# An antibody against an SRPBCC family protein, swap by swap

The target was an SRPBCC family protein from an Alphaproteobacteria bacterium: MHRLLHATAGFVVAAVLSCPAQAAVNDAAANGFSVTETAHIAAGPDKVYAELIAPSHWWSAAHSYSKDAANFSLDAKAGGCWTEKLPDGGAVCHLTVTFVDPGKSLVLHGGLGPLSGLGIAGALTYELKAANGGTDITMTYNVGGYLKDGLAAFAPPVDHVLGEQLARLKARIETGSPETK

The starting antibody, VH then VL, with each chain numbered sequentially from its first residue: VH: EVQLQESGPSLVKPSQTLSLTCSVTGDSDSSYLISWIRKFPGNKLEYMGYIFDDGDTGYHPSLKSRISITRDTSKNQHYLQLSSVTTEDTATYYCANGARDYWGEGTLVTVSA VL: DIVLTQSPATLSVTPGDSVSLSCRASQSVNNLLHWYQQKSHESPRLLIKYASESVSGIPSRFSGSGSGTDFTLSINSVETEDFGMYFCQQSVSSPLTFGGGTKLEIK

Predicted structure:
Amino acid sequence: MHRLLHATAGFVVAAVLSCPAQAAVNDAAANGFSVTETAHIAAGPDKVYAELIAPSHWWSAAHSYSKDAANFSLDAKAGGCWTEKLPDGGAVCHLTVTFVDPGKSLVLHGGLGPLSGLGIAGALTYELKAANGGTDITMTYNVGGYLKDGLAAFAPPVDHVLGEQLARLKARIETGSPETK
Amino acid sequence: EVQLQESGPSLVKPSQTLSLTCSVTGDSDSSYLISWIRKFPGNKLEYMGYIFDDGDTGYHPSLKSRISITRDTSKNQHYLQLSSVTTEDTATYYCANGARDYWGEGTLVTVSA
Amino acid sequence: DIVLTQSPATLSVTPGDSVSLSCRASQSVNNLLHWYQQKSHESPRLLIKYASESVSGIPSRFSGSGSGTDFTLSINSVETEDFGMYFCQQSVSSPLTFGGGTKLEIK
Repeated sequence: MHRLLHATAGFVVAAVLSCPAQAAVNDAAANGFSVTETAHIAAGPDKVYAELIAPSHWWSAAHSYSKDAANFSLDAKAGGCWTEKLPDGGAVCHLTVTFVDPGKSLVLHGGLGPLSGLGIAGALTYELKAANGGTDITMTYNVGGYLKDGLAAFAPPVDHVLGEQLARLKARIETGSPETK
Repeated sequence: EVQLQESGPSLVKPSQTLSLTCSVTGDSDSSYLISWIRKFPGNKLEYMGYIFDDGDTGYHPSLKSRISITRDTSKNQHYLQLSSVTTEDTATYYCANGARDYWGEGTLVTVSA
Repeated sequence: DIVLTQSPATLSVTPGDSVSLSCRASQSVNNLLHWYQQKSHESPRLLIKYASESVSGIPSRFSGSGSGTDFTLSINSVETEDFGMYFCQQSVSSPLTFGGGTKLEIK
């Protein structure tokens, strides 16, 4: 007696076609704060890393001194800079690379944007893990330093900006454009 | 001590641009990060956006296409512009420092034909 | 968006009573929850920051507690100057959001 097993190939549309980037302030105090952003990107870690180290492709010009993302570059080696060129022949080293593991991890140090001119610096960490046919990326920014009235009020705006940039990286990789809806 | 004061028109017609000024006096450290918040009739509060001292901004997603926050560091003034207003933009508008422990007095803006 | 639900909507009390106001978040906000008072024709005033941290110049009868999703503002021995609106606000995730408010009124 042959038993016929009926396998119904159900077409399952993934309910998480655009699992949104998760953005949260982990902690905020007078002497510093911590923020974490996460996303799932539908591409392998090597492709994600290649775009990550090309910030001119995805970082918003609205969050730059020159207002032109083409002025960004990142030298992804220990001691390299995330650089922005300025119109008068000047330059900004926004962050210094302190650790690279290509396709897996990138760590940078410095004060982003409005933080750079204050006695404030942070560690910006990107970690990439292969997952579910794509990459889970985690970005953490831990900031410390001195400000007379404390640093805690800066955490929500910093979280907002960094969450937007991670979403732009995801959109760049998945659609070819960093613009998000 | 820090003082914030909103100023601008109290009546704006639909489809026009609402423009407000926040003037900050006192300790300049408190003006490093300025926020705009509005209170609708019915006591609903909405965080509209912020500006840092270097001009960097962030906006509420529902307002992003219509809002602009700018500053003039020489005058210690911050500006809110909200374009294409409707009667739903009728609210009391406040500026506050980043920690929101100092608020302006607020200014009621009515959007009416 | 993180929704903050405040209860009760209105609380009628006699001066001298002790009261508790509730704020519930739709997801964890850790301890990044703040409380404001707004009296008629005044600007909001920060009362409590980071769930339970006191604010300079605020009377000690105001205190906060909670973490995660459930938060309480307590007023020990309400005074006549305390009547007005009370709002909670989260700063864990953008957009920053406020609760709908609790009106504290005289009985």

Nothing here was measured in a lab: the structures were computed, and each swap was judged by how a structure prediction model scored the resulting interface.

## VL loops beside A23 and V25

The first candidate carried two swaps in CDR-L1 of VL, N30F and L32F. Binding outlook for the pair: likely negative, and by a large margin, so the baseline stayed as it was. In the baseline, VL L32 packed against target V25, while VL N30 only grazed V25 and N26. With both phenylalanines in place, the model could no longer settle on a binding pose. One inference is that two bulky rings were too much for this small patch, but the pair can't tell us which one mattered more.

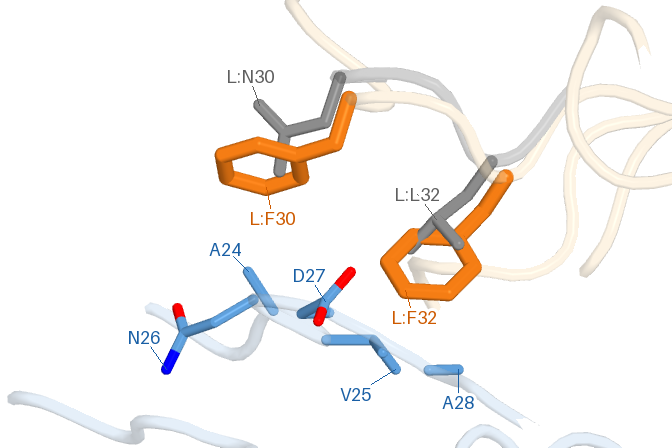
VL N30F and L32F near target residues V25, N26 and A28, with the old side chains in gray, the new ones in orange and the target's residues in blue. In every panel, a dashed line is a polar contact in that particular model; a bond that most other predictions lack is treated as absent in the text.

The next candidate paired G58S in CDR-H2 of VH with S93P in CDR-L3 of VL. Per the model, binding relative to the baseline moved sharply downward, and neither swap was kept. VL S93 had used its side chain to hydrogen-bond to the backbone of target A23. VH G58 had made only slight contact with H160. The modelled pose was lost, perhaps partly because proline's side chain has no group to replace serine's hydrogen bond. The two swaps were not separated, though.

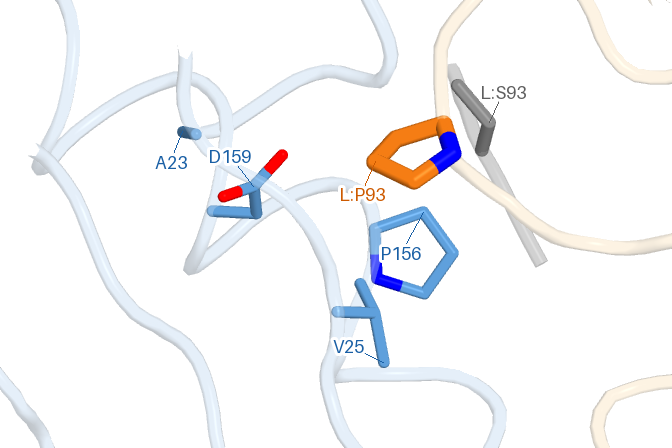
VL S93P beside target residues A23, V25, P156 and D159.

## From H63 to H160

Next came a single swap in CDR-H2, VH D56H. It seemed, by the model's reckoning, strongly unfavorable to binding, and the baseline held. VH D56 had both hydrogen-bonded to target H63 and packed against it. With histidine there, no dependable pose emerged. The likely reason is the loss of an acidic partner for H63. Since this swap was made alone, the predicted drop belongs to it.

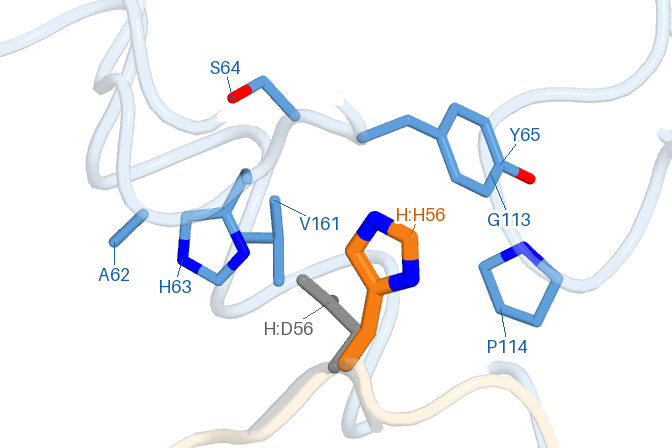
VH D56H facing target residues H63, Y65 and P114.

Two VH swaps followed, Y32P in CDR-H1 and T57L in CDR-H2. With them, the binder was predicted to grip the target much worse, so the baseline was unchanged. VH Y32 had packed on target L118 and F154, and VH T57 had lightly touched H63. The model gave no trustworthy placement for the variant. Proline offers much less surface than tyrosine to cover L118 and F154, which may have contributed, but T57L was never tested apart from it.

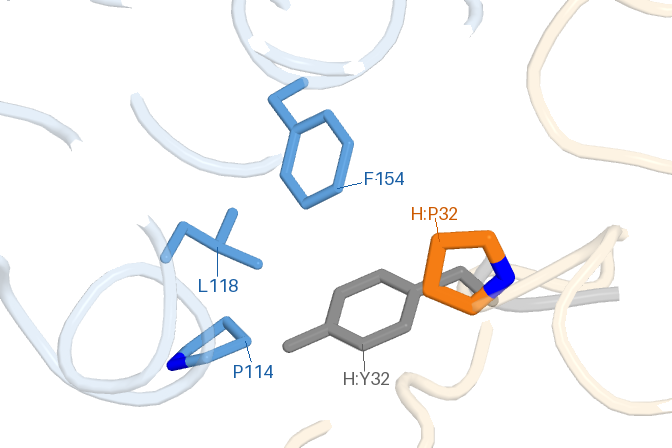
VH Y32P near target residues P114, L118 and F154.

Then S94D, alone in CDR-L3 of VL. Introducing it greatly decreased the predicted affinity for the target, and the baseline stayed. VL S94 had hydrogen-bonded to target H160 and packed on it. Aspartate might look like a reasonable partner for a histidine, yet the pose fell apart in the model. One possible reason is the negative charge of target D159 close by, which would disfavor a second acid.

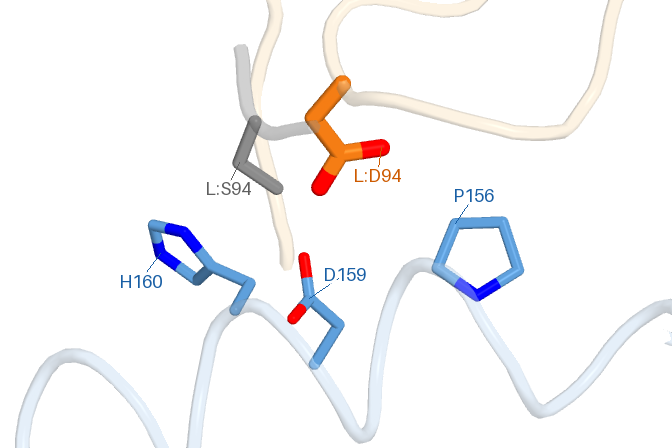
VL S94D beside target residues P156, D159 and H160.

## VH loops, from A153 to P114

The next candidate changed one residue of CDR-H3, VH G98R. Binding outlook: likely negative, again by a wide margin, with the baseline retained. VH G98 had only skimmed target A153, so there was little contact to lose. What changed was size: a long, charged side chain took the place of none at all. Crowding is the natural inference, though without a reliable pose it can't be seen directly.

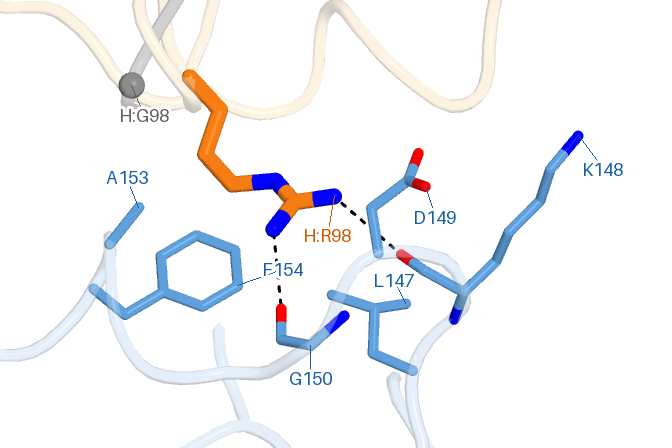
VH G98R near target residues K148, D149, A153 and F154.

In CDR-H2, a single swap came next, VH D53Y. Per the model, binding relative to the baseline moved upward, and D53Y became part of the new baseline. VH D53 had made no steady contact with the target. The tyrosine packed on P114 and L118, and its side chain hydrogen-bonded to the backbone of P114. A large aromatic side chain with a polar end probably suits this spot because it can do both jobs.

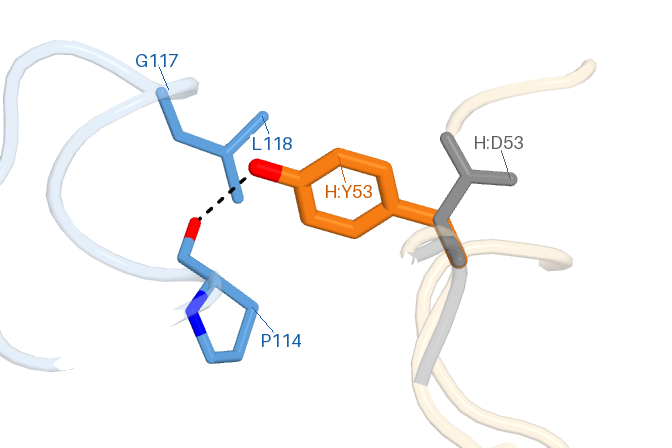
VH D53Y with target residues P114, G117 and L118.

## CDR-L1, CDR-L3 and the neighboring VH loops

With VH Y53 now in the baseline, CDR-L1 was revisited with VL N30Y and L32N. It seemed that the pair was strongly unfavorable to predicted binding, and the baseline kept its N30 and L32. At this point, VL N30 was hydrogen-bonding through its side chain to the backbone of target V25 and N26, and VL L32 was packing on V25. The model found no convincing pose for the variant. Putting a polar asparagine against V25 gives up hydrophobic packing, a plausible cost, but N30Y changed at the same time.

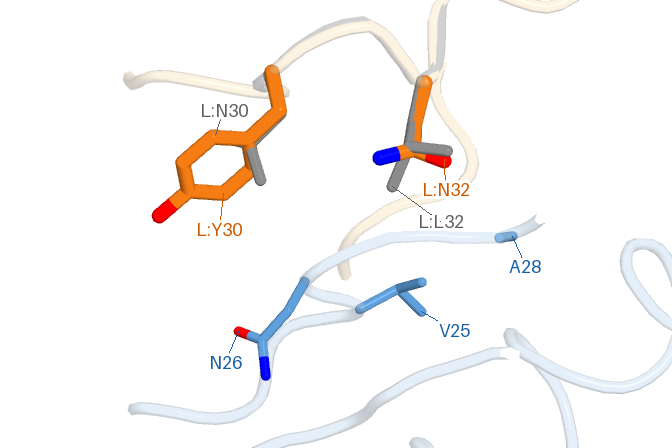
VL N30Y and L32N near target residues V25, N26 and A28.

Another VL pair followed, N30K in CDR-L1 and S94W in CDR-L3. With both, the binder was predicted to grip the target better, and both were carried forward. VL K30 kept a side-chain hydrogen bond to the backbone of V25 and added packing on N26. VL W94 kept serine's hydrogen bond to H160 and its packing there, now with a much larger aromatic surface. That extra surface may have helped, but the gain belongs to the pair.

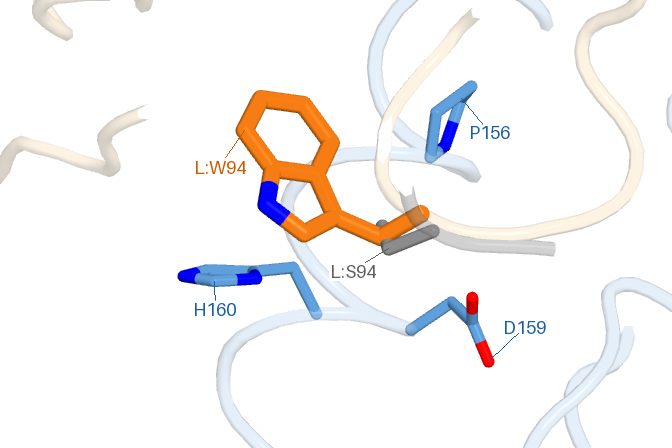
VL S94W beside target residues P156, D159 and H160.

Four swaps then arrived together: VH Y32L and T57A, with VL V92R and S93Q. Introducing them increased the predicted affinity for the target, and all four joined the baseline. VH L32 packed on the same L118, L147 and F154 as the tyrosine before it, and VH A57 still only brushed H63. The larger changes were in VL. R92 kept its backbone-to-backbone hydrogen bond with V25, while its side chain added another to V25's backbone and packed on A24. Q93 hydrogen-bonded to the backbone of A23 and packed on A24. Elsewhere, VL K30 shifted its hydrogen bond from the backbone of V25 to that of N26, and VH D29 lost its packing on K148. The new VL contacts are a likely source of the gain, though no single swap was isolated.

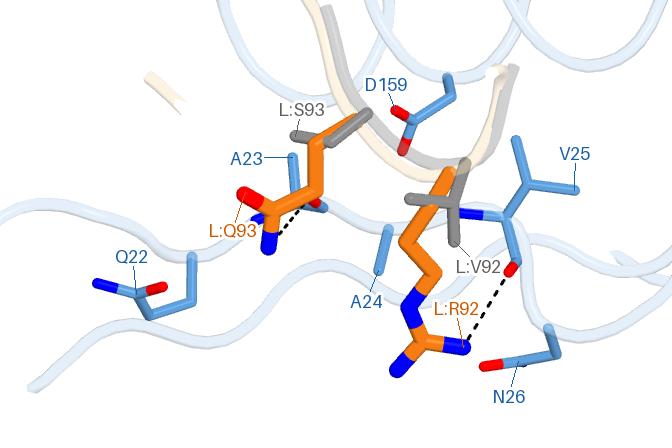
VL V92R and S93Q along target residues A23, A24, V25 and N26.

## CDR-H2 at P114 and F154

Now a second look at VH position 53, with Y53L alone. Binding outlook: likely negative, so tyrosine stayed in the baseline. The leucine made no steady contact with the target, losing both the packing on P114 and L118 and the hydrogen bond to P114's backbone. Leucine is smaller and has no polar group, so it probably couldn't replace either.

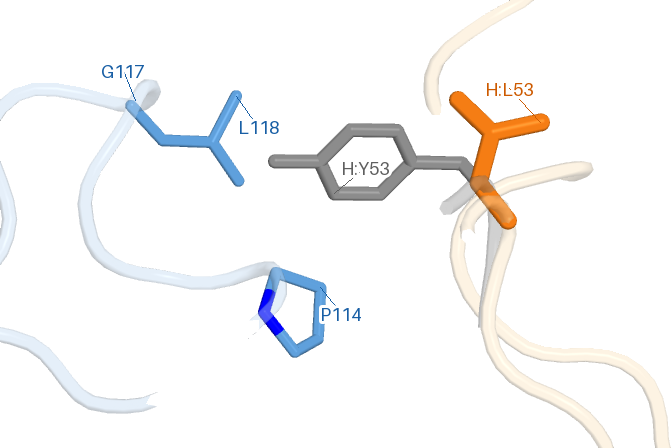
VH Y53L with target residues P114, G117 and L118.

One residue earlier, the swap was VH F52Y. Per the model, binding relative to the baseline moved downward, and the phenylalanine was kept. The contacts don't explain this: tyrosine packed on the same P114, F154 and P157, and VL Q93 even gained packing on A23. A tentative inference is that the added hydroxyl sits poorly among such hydrophobic neighbors.

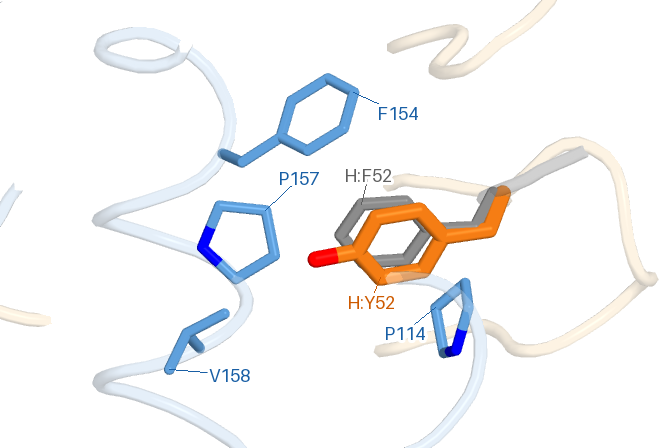
VH F52Y among target residues P114, F154 and P157.

## CDR-L1 and CDR-L2, from V25 to A152

The next candidate put two tryptophans into VL, L32W in CDR-L1 and Q93W in CDR-L3. It seemed that the pair was unfavorable to predicted binding, and the baseline stood. VL W32 actually touched more of the target, packing on V25, N26, D27 and A28. VL W93 packed on A23 and A24 but lost glutamine's hydrogen bond to A23's backbone. That loss may have outweighed the added contact, although the two swaps were not tested apart.

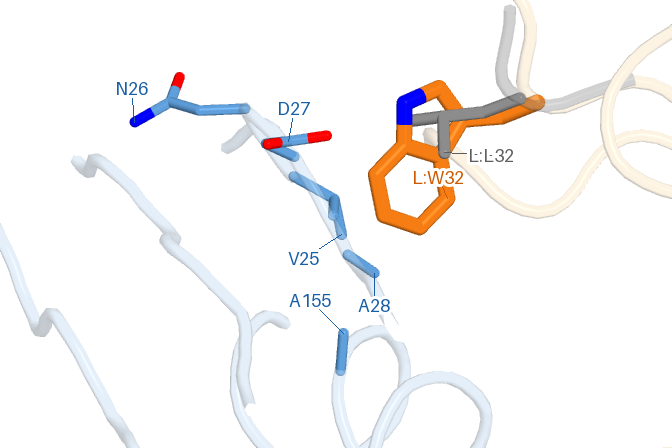
VL L32W along target residues V25, N26, D27 and A28.

Four swaps came next: VH D29N and Y53N, with VL K30R and L32R. With them, the binder was predicted to grip the target much worse, and none was kept. VL R32 gained a salt bridge with target D27 and a hydrogen bond to A28's backbone, but gave up its packing on V25. VL R30 kept the hydrogen bond to N26's backbone. VH N53, however, barely reached P114, and VH N29 made only faint contact with K148 and D149. Losing the tyrosine at VH 53 is a reasonable suspect, since Y53L alone also lowered the prediction, but the set doesn't prove it.

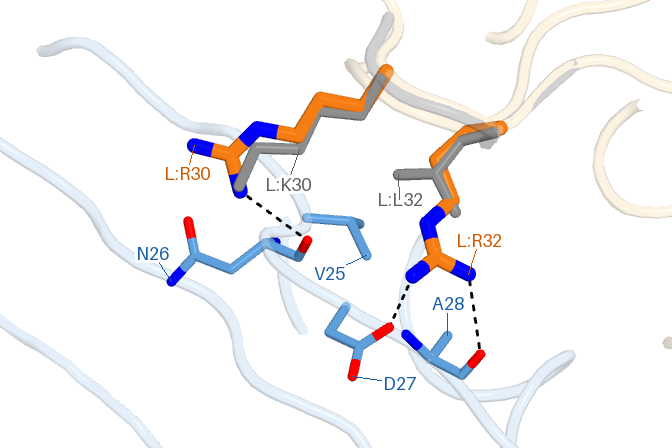
VL K30R and L32R near target residues V25, N26, D27 and A28.

In CDR-L2, the swap was VL Y50F. Introducing it left the predicted affinity about unchanged, and the baseline kept its tyrosine. Both side chains packed on target A152, and the phenylalanine also reached A28. The hydroxyl probably matters little here, as the tyrosine had made no hydrogen bond to the target.

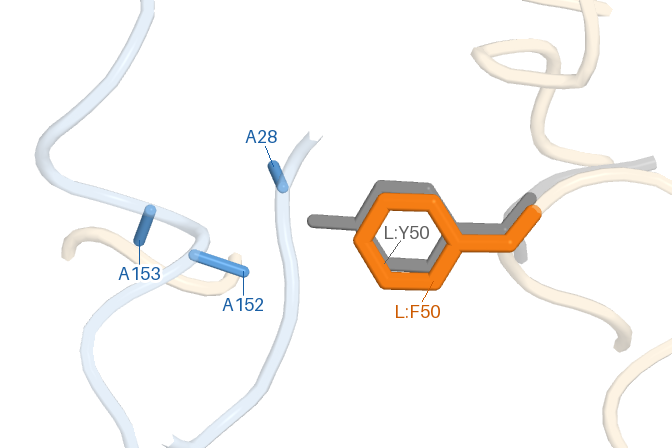
VL Y50F beside target residues A28, A152 and A153.

## From H160 to P157

Back in CDR-L3, the swap was VL W94F. Binding outlook: likely neutral, with tryptophan staying in the baseline. The phenylalanine lost the hydrogen bond to H160 but still packed on it. This suggests that the aromatic packing counts for more than that hydrogen bond.

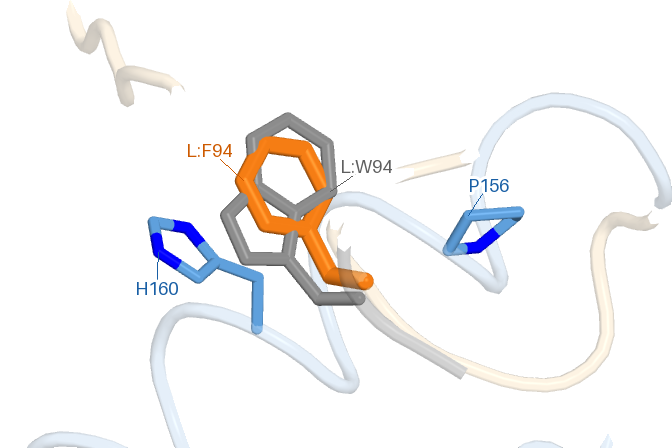
VL W94F beside target residues P156 and H160.

One more group of four: VH Y50H, D56N and A57L, with VL R92P. Per the model, binding relative to the baseline moved sharply downward, and the baseline stayed put. VH H50 still packed on P157 but lost the hydrogen bonds to P157's backbone and to H160. VH N56 let go of H63 and packed on P114 instead. VL P92 kept only faint contacts where arginine had hydrogen-bonded to V25. VH Y53 did gain a hydrogen bond to G117's backbone, but the salt bridge between VH K64 and target E164 disappeared. Polar partners were lost at several points at once, which probably explains the drop without singling out any swap.

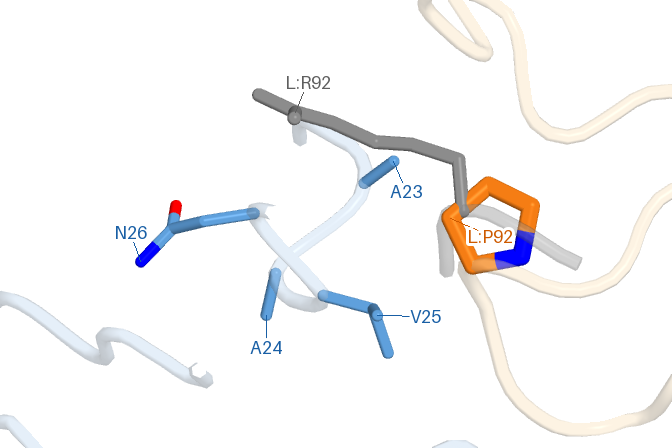
VL R92P along target residues A23, A24, V25 and N26.

The overall best was therefore the baseline set by the earlier four-swap candidate. It differed from the start by VH Y32L, D53Y and T57A, and by VL N30K, V92R, S93Q and S94W, and was predicted to bind far better than the starting antibody: VH: EVQLQESGPSLVKPSQTLSLTCSVTGDSDSSLLISWIRKFPGNKLEYMGYIFYDGDAGYHPSLKSRISITRDTSKNQHYLQLSSVTTEDTATYYCANGARDYWGEGTLVTVSA VL: DIVLTQSPATLSVTPGDSVSLSCRASQSVKNLLHWYQQKSHESPRLLIKYASESVSGIPSRFSGSGSGTDFTLSINSVETEDFGMYFCQQSRQWPLTFGGGTKLEIK

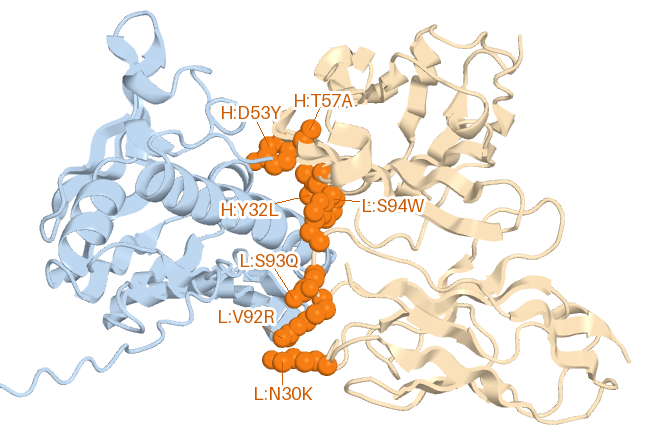
The whole final complex, with the target in pale blue, the binder in pale orange and the side chains that differ from the start as orange spheres.

## What this target wants from a binder

The predictions favor a VH that covers the hydrophobic patch around P114, L118, F154 and P157. The clearest lesson is at VH 53, where tyrosine helped on its own and leucine undid the benefit. Phenylalanine was preferred at VH 52. At VH 32, both tyrosine and leucine covered the patch, while proline appeared only in a failed pair. An acid at VH 56 suits H63, and VH G98 is best left small.

On VL, the predictions favor side chains that hydrogen-bond to the target's backbone from A23 to N26. Lysine at 30, arginine at 92 and glutamine at 93 all did so, though each arrived in company. Leucine at VL 32 outlasted phenylalanine, asparagine, tryptophan and arginine, but every one of those was tested alongside other swaps. Facing H160, VL 94 favors a large aromatic and disfavors aspartate. VL 50 accepts either tyrosine or phenylalanine.

What to avoid, as far as the predictions go, is trading away a specific polar contact for bulk, or placing a new charge without checking its neighbors.